# Antibody side chains at the NrdH-redoxin interface

Target, NrdH-redoxin from Micromonospora: MITKLFTFGYGQTCPFTGRKLDDHYATITAATEAECTALMVNLFGAGWAFPYDTPEAAGVDRFGLTEHLRLTVGPAADASREAP

Starting antibody Fv: VH: QVQLQESGPGLVKPSETLSLTCTVSGGGSLTDDDILGWIRQPPGKGLEWIGSINIDGFTNYNPSLKSRVTISVDTSKNQFSLKMNSMTAADTAVYYCARQDEALLFITDDEDSDLSDYWGQGTLVTVSS VL: QSALTQPPSVSGAPGQRVAISCTGSSANKGGIYYTHWYQQLPRTAPKLLIYGNSNRPSGVPDRFSGSQSGTSASLVITGLQPEDEADYFCQSLDSRSPRQVFGTGTKVTVL

The two are predicted to dock like this:
């Protein structure tokens, strides 16, 4: 599993809630970096700014960023099935 | 202890407009963490999300209902409202209001077991001549 | 996708285990969002039972558990009790339209 942080930048509004996302970021954990980015694009389209590998690189403490979203996506394939 | 109460007419004639108000009491004023929703349930059937609003007036609507739904909020009264135009018999349902913490939409960690999700008791709206 | 798919009913005797599936049929997305579960006892409002796939709010017994794998989520009730007879709904987000989506609902019957 890999974790990416995504800043929203200026002028972005959450399409699901209407929250203004200045000084916010998203945290996504998935099997690959491509899956993390795909989820951001799927949820927010182009309405975000930059990806980062760590909170330090994103400037979470330095800029006082607030976490808007924290999602963990399970593996894309799972062969196990549970019968009733 | 937060309580939500729907109020409005229980009977609406076909083609007329439904108007419901939800009053939120207890738990202090509405904040920017609150997502205020309307959900309905036809008798004996499943739940259908109608739409939501935040304290700044930002709305989202179920696409199948969007053309005839308006949700509004009055934060000074801790109230939010639903208007639904052109009612038909298919709109007969129990209508619920809800106050949901925004974090419930986006957080999958278990770091806060007290995220809020409050529903009113529901009000039956019957569309009949 | 306009609704998440659930079996219409499941049943079990007291003390048994039942499981309820919740499947998104959305084209390319499936299962990448969290799933909430609601319990609706007869003639009452839905009550949040599980949030964020597997978290229990205060007051929910540990015989209720949730999980998610791929495009599917599951609610499991162990030690089934008569008061668990209710309708159960999953809920998630629609990734292609900013809206909330409920599952079709499952009636749990205790025999």

H: and L: mark the antibody's heavy and light chains, and unprefixed residues belong to the target. Numbering is sequential along each chain. All structures and binding effects here are computed, not measured.

The site has three parts. The target loop from T13 to R19 meets all three heavy-chain CDRs and CDR-L3. The strand from L69 to T72 pairs with CDR-H3, while the helix carrying L39, N42 and L43 faces CDR-L1. Each mutant is built on and compared with the current lead, initially the starting Fv.

## The strand and helix

The H:F106R/L:Y33T substitution is predicted to be about neutral for affinity, and the lead stays. In CDR-H3, H:F106 rests against C14, F16, T17, H68 and L69 and pairs backbones with R70, whereas arginine engages only H68. In CDR-L1, threonine gives up the tyrosine's contacts with L39, N42 and L43. The antibody shifts, bringing H:I107 onto F16 and H:D109 onto R70 and L71, which may offset those losses.

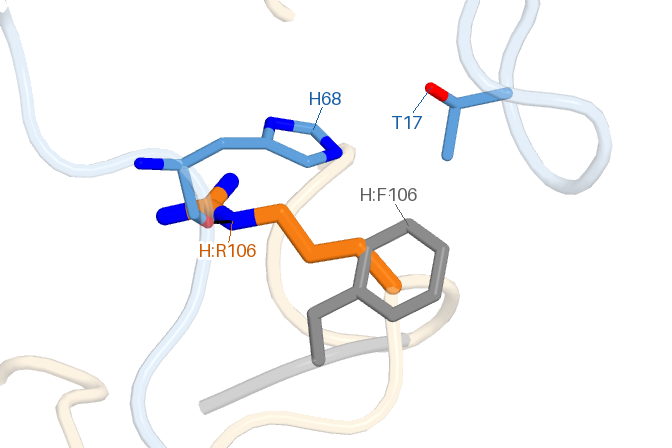
H:F106R near T17 and H68, with the old binder overlaid on the new pose, the old side chain gray, the new one orange and target residues blue. In every panel, a dashed line is a polar contact in that particular model; the description keeps to bonds found in a majority of the models.

## Around the P15–T17 loop

Due to H:I35S, the modelled interaction is undermined. This CDR-H1 isoleucine lies against T17, while serine makes no lasting contact and the pose moves. The small polar side chain probably leaves the threonine's methyl group less well covered.

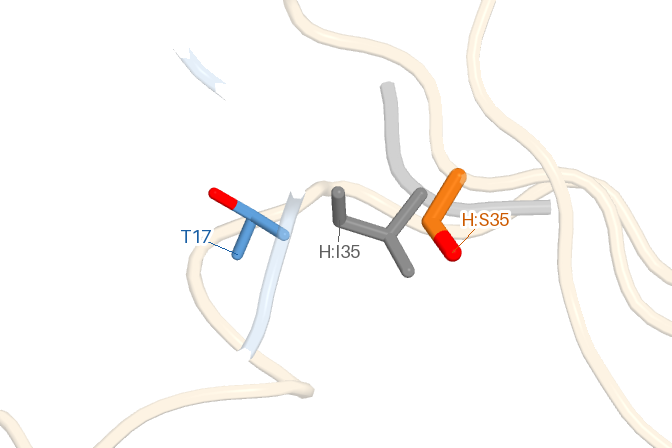
H:I35S beside T17.

H:F58L/H:N60M is predicted to be strongly unfavorable. In CDR-H2, the phenylalanine spans T13, P15, T17 and G18, but leucine reaches only G18. Methionine trades the asparagine's hydrogen bonds to the P15 and F16 backbone for packing against F16 and T17. The loop seems to prefer a broad ring and a polar partner for its backbone, though the two effects cannot be separated.

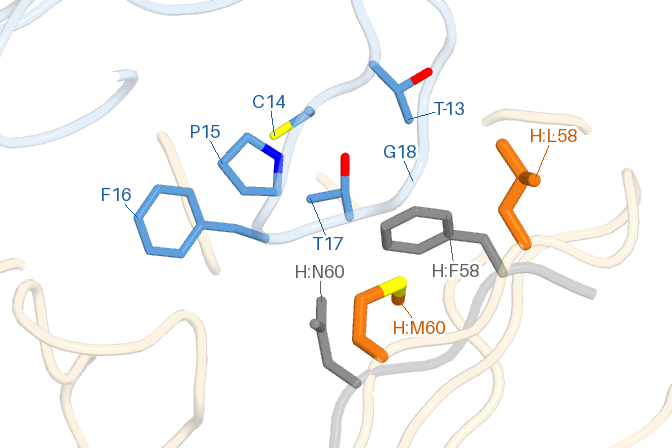
H:F58L/H:N60M along the target loop from T13 to G18.

The H:N60W/H:T108Y substitution reduces predicted affinity. Tryptophan touches T17 but loses both hydrogen bonds to the loop. In CDR-H3, H:T108 bonds to the R70 and T72 backbone and sits against L71, whereas tyrosine only grazes R70. The pose shifts, perhaps because large rings fit poorly where compact polar residues approach the target's main chain.

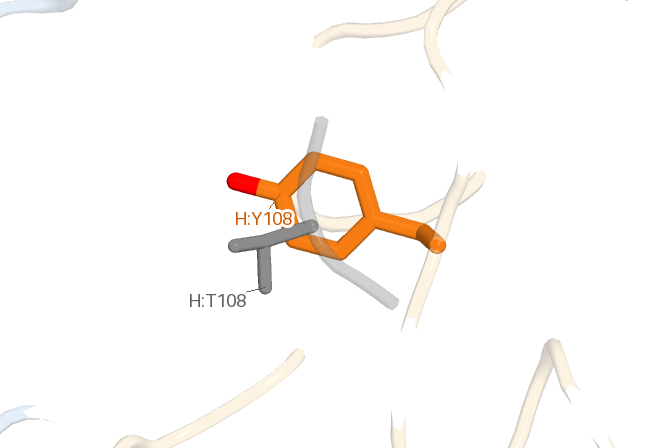
H:T108Y, with the old binder overlaid on the new pose.

With L:S95T/L:P98K, the computed interaction is reinforced, and this mutant becomes the current lead. In CDR-L3, serine only brushes N42, while threonine, with its extra methyl group, reaches F16 and L43. Lysine preserves the proline's contacts with P15 and F16. The added nonpolar contact may outweigh the losses in the shifted pose, H:N60's bond to P15 and L:Y33's contact with L43, but neither replacement is tested alone.

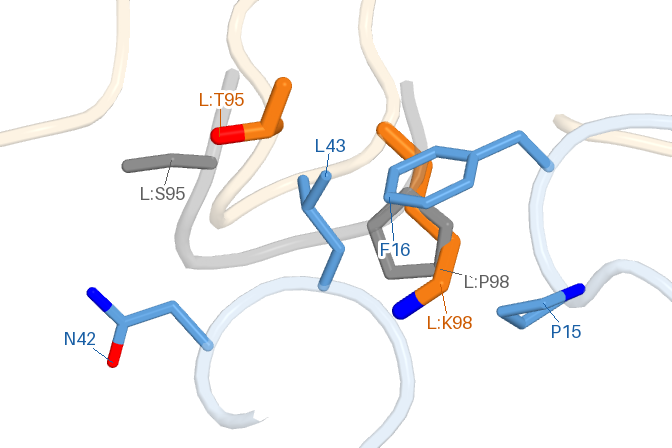
L:S95T/L:P98K with P15, F16, N42 and L43.

For H:N54H/H:N60M, the prediction is unfavorable. These CDR-H2 asparagines hydrogen-bond to the backbone of T17 and F16, respectively. Histidine scarcely reaches T17, and methionine lies against F16 without bonding. This again suggests that packing is a poor substitute for amides along this loop.

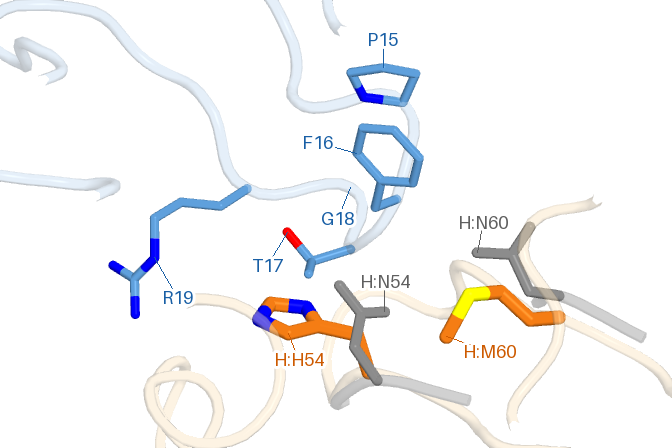
H:N54H/H:N60M beside target residues P15 to R19.

## CDR-H3 and the R19 region

The H:Q100F substitution lowers expected affinity. Neither side chain at this CDR-H3 position holds a contact with the target. Elsewhere, CDR-H3 gains contacts with T17 and R70 while L:Y34 loses L71, so the contacts do not clearly explain the drop.

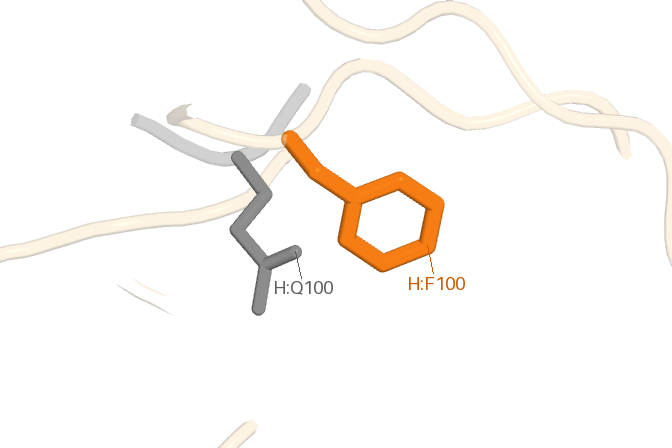
H:Q100F in close-up.

Due to H:E102Y/H:I107W, the predicted interaction is weakened. H:E102 hydrogen-bonds to T17 and forms a salt bridge with R19. Tyrosine bonds to R19 and touches H68 but has no charge, and the shifted pose also loses H:D32's salt bridge and H:F106's backbone pairing with R70. At H:107, both side chains merely skim R70. Poorer charge pairing around R19 is a plausible cause.

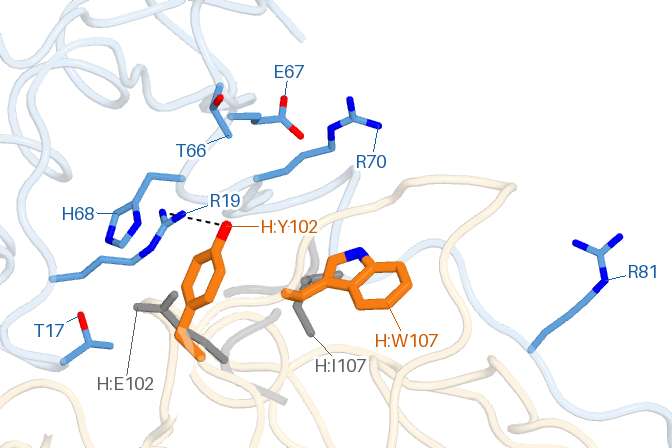
H:E102Y/H:I107W with target residues including T17, R19, H68 and R70.

H:D32E has essentially no predicted effect and is not kept. Both acids at this CDR-H1 position make a backbone hydrogen bond and a salt bridge to R19, so the extra methylene appears to be tolerated.

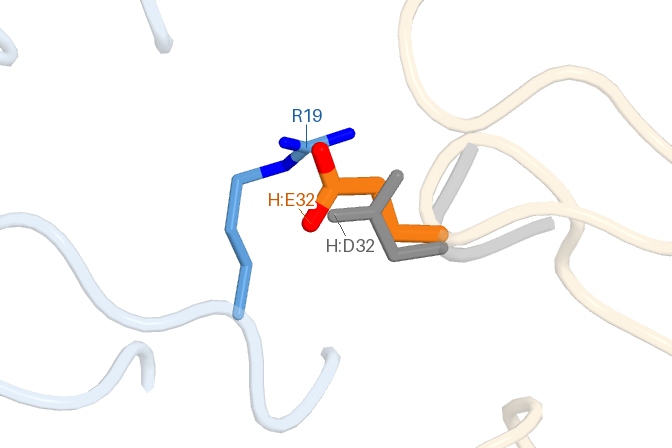
H:D32E beside R19.

## The leucine patch and strand edge

The L:Y34F substitution enhances predicted affinity and joins the current lead. This CDR-L1 tyrosine contacts only L71, while phenylalanine settles against L43, L69 and L71. Removing the hydroxyl probably lets the ring sit more comfortably among the leucines. As the pose adjusts, H:N60 regains its bond to P15, although L:T95 leaves F16 and L43.

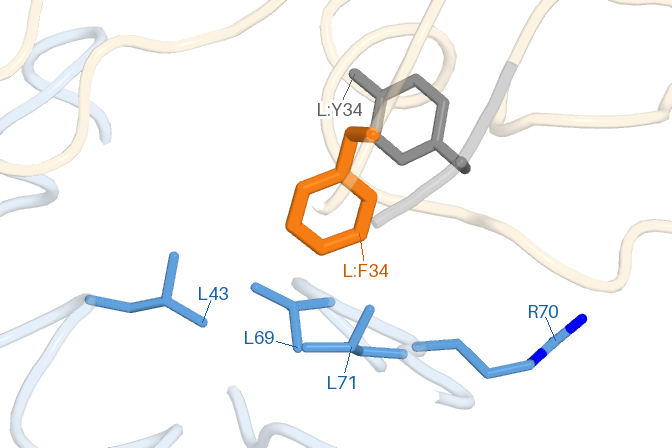
L:Y34F with L43, L69, R70 and L71.

With H:I107F/L:R99A, the modelled interaction is reinforced, and both replacements carry forward. The CDR-H3 isoleucine by now lies against L69 and R70, and phenylalanine extends that coverage to E67 and H68. In CDR-L3, alanine gives up only a glancing contact with F16. The broader ring is a likely contributor, but removing the arginine could also matter.

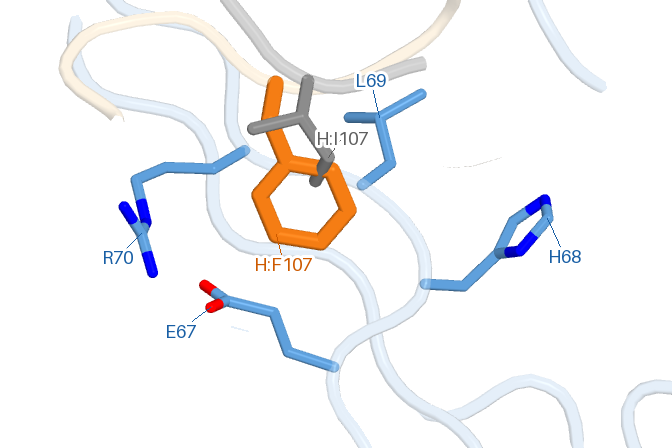
H:I107F alongside E67, H68, L69 and R70.

H:F106W/H:D109N comes out unfavorable in the prediction. Tryptophan keeps most of the phenylalanine's contacts but loses T17. H:D109 hydrogen-bonds to T72 and makes a backbone bond with R70, whereas asparagine hardly engages either. H:D32's salt bridge and some CDR-L1 packing also disappear. Either the larger ring or the loss of the acid could be responsible.

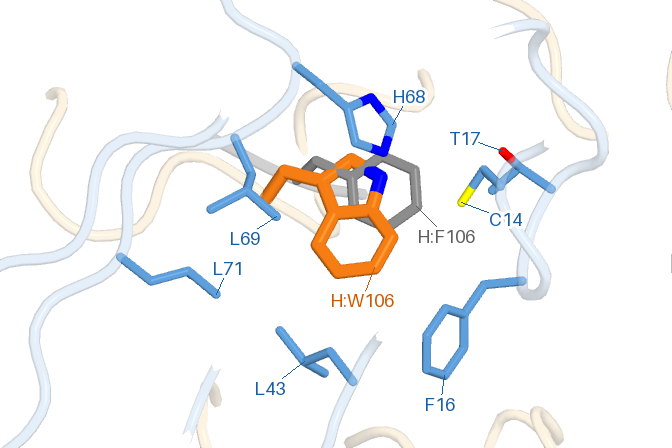
H:F106W among C14, F16, T17, L43, H68, L69 and L71.

## From R19 to the helix and strand

The H:D33E substitution is roughly neutral for computed affinity and is not retained. The CDR-H1 aspartate forms a salt bridge with R19, while glutamate makes only marginal contact. With H:D32 and H:E102 also pairing with that arginine, this bridge may be dispensable.

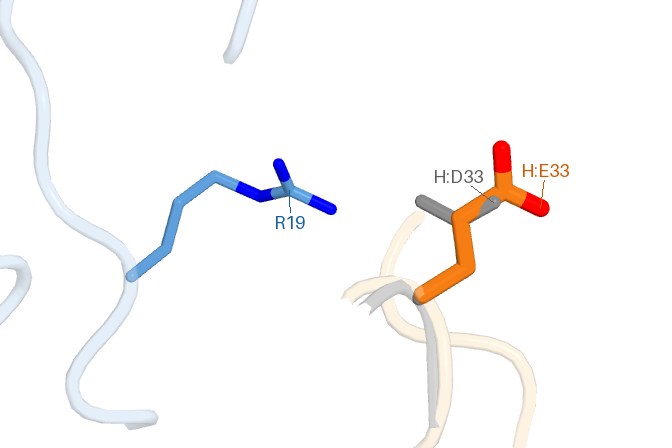
H:D33E near R19.

Due to L:Y33W, the predicted interaction is severely undermined. Tyrosine covers L39, L43 and L71 and hydrogen-bonds to N42. Tryptophan holds none of these contacts, and in the shifted pose H:N60 loses its bond to P15 and H:F106 its pairing with R70. The earlier mutant containing L:Y33T also lost the helix contacts yet broke even, so the trouble may be a bulky ring displacing the antibody with little compensation.

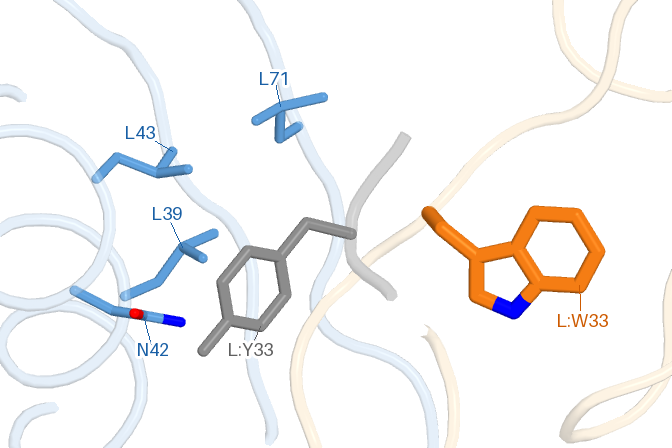
L:Y33W with L39, N42, L43 and L71.

For H:L105H/H:F107G, the computed effect is unfavorable. Histidine loses only the leucine's faint contact with T17, but glycine removes the ring lying along E67 to R70. Neighboring H:T108 takes up contacts with E67, H68 and L69 and lets go of R70 and L71. Lost packing and a more flexible backbone could both disturb the strand pairing, though a contribution from histidine cannot be excluded.

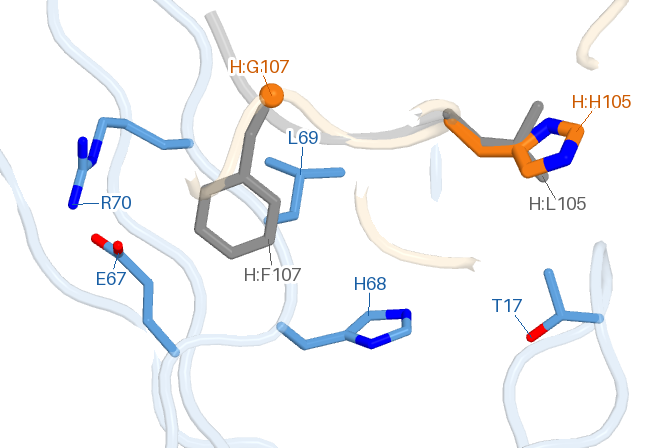
H:L105H/H:F107G with T17 and target residues E67 to R70.

## The whole interface

The best design carries H:I107F/L:Y34F/L:S95T/L:P98K/L:R99A. It is predicted to bind far better than the starting Fv, and its interface is modelled with confidence.

Final sequences: VH: QVQLQESGPGLVKPSETLSLTCTVSGGGSLTDDDILGWIRQPPGKGLEWIGSINIDGFTNYNPSLKSRVTISVDTSKNQFSLKMNSMTAADTAVYYCARQDEALLFFTDDEDSDLSDYWGQGTLVTVSS VL: QSALTQPPSVSGAPGQRVAISCTGSSANKGGIYFTHWYQQLPRTAPKLLIYGNSNRPSGVPDRFSGSQSGTSASLVITGLQPEDEADYFCQSLDTRSKAQVFGTGTKVTVL

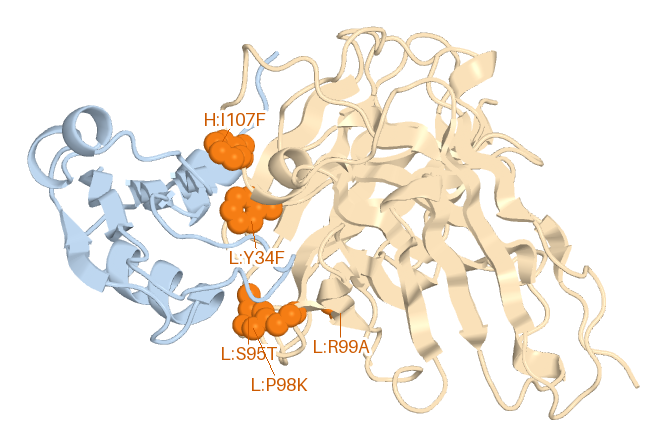
The final complex, with the target pale blue, the antibody pale orange and side chains that differ from the start as orange spheres.

Along the target loop, the predictions favor nonpolar cover from H:I35 and H:F58, with asparagines at H:54 and H:60 bonding to the backbone. Around R19 they favor acids at H:32 and H:102, with either aspartate or glutamate tolerated at H:32 and H:33. The preferred CDR-L3 combines L:T95, which ends up bonded to N42, with L:K98 against P15 and F16 and alanine at L:99.

Along the strand, they favor phenylalanines at H:106 and H:107, followed by the compact hydrogen-bonding pair H:T108 and H:D109. These preferences, like those in CDR-H2, CDR-L3 and at H:102, rest on paired replacements. The evidence is more direct on the leucine patch, where phenylalanine beats tyrosine at L:34 and tyrosine far outperforms tryptophan at L:33.

The models argue against stripping away packing side chains, trading backbone hydrogen bonds for hydrophobic bulk, placing phenylalanine at H:100, or enlarging a well-seated ring to tryptophan.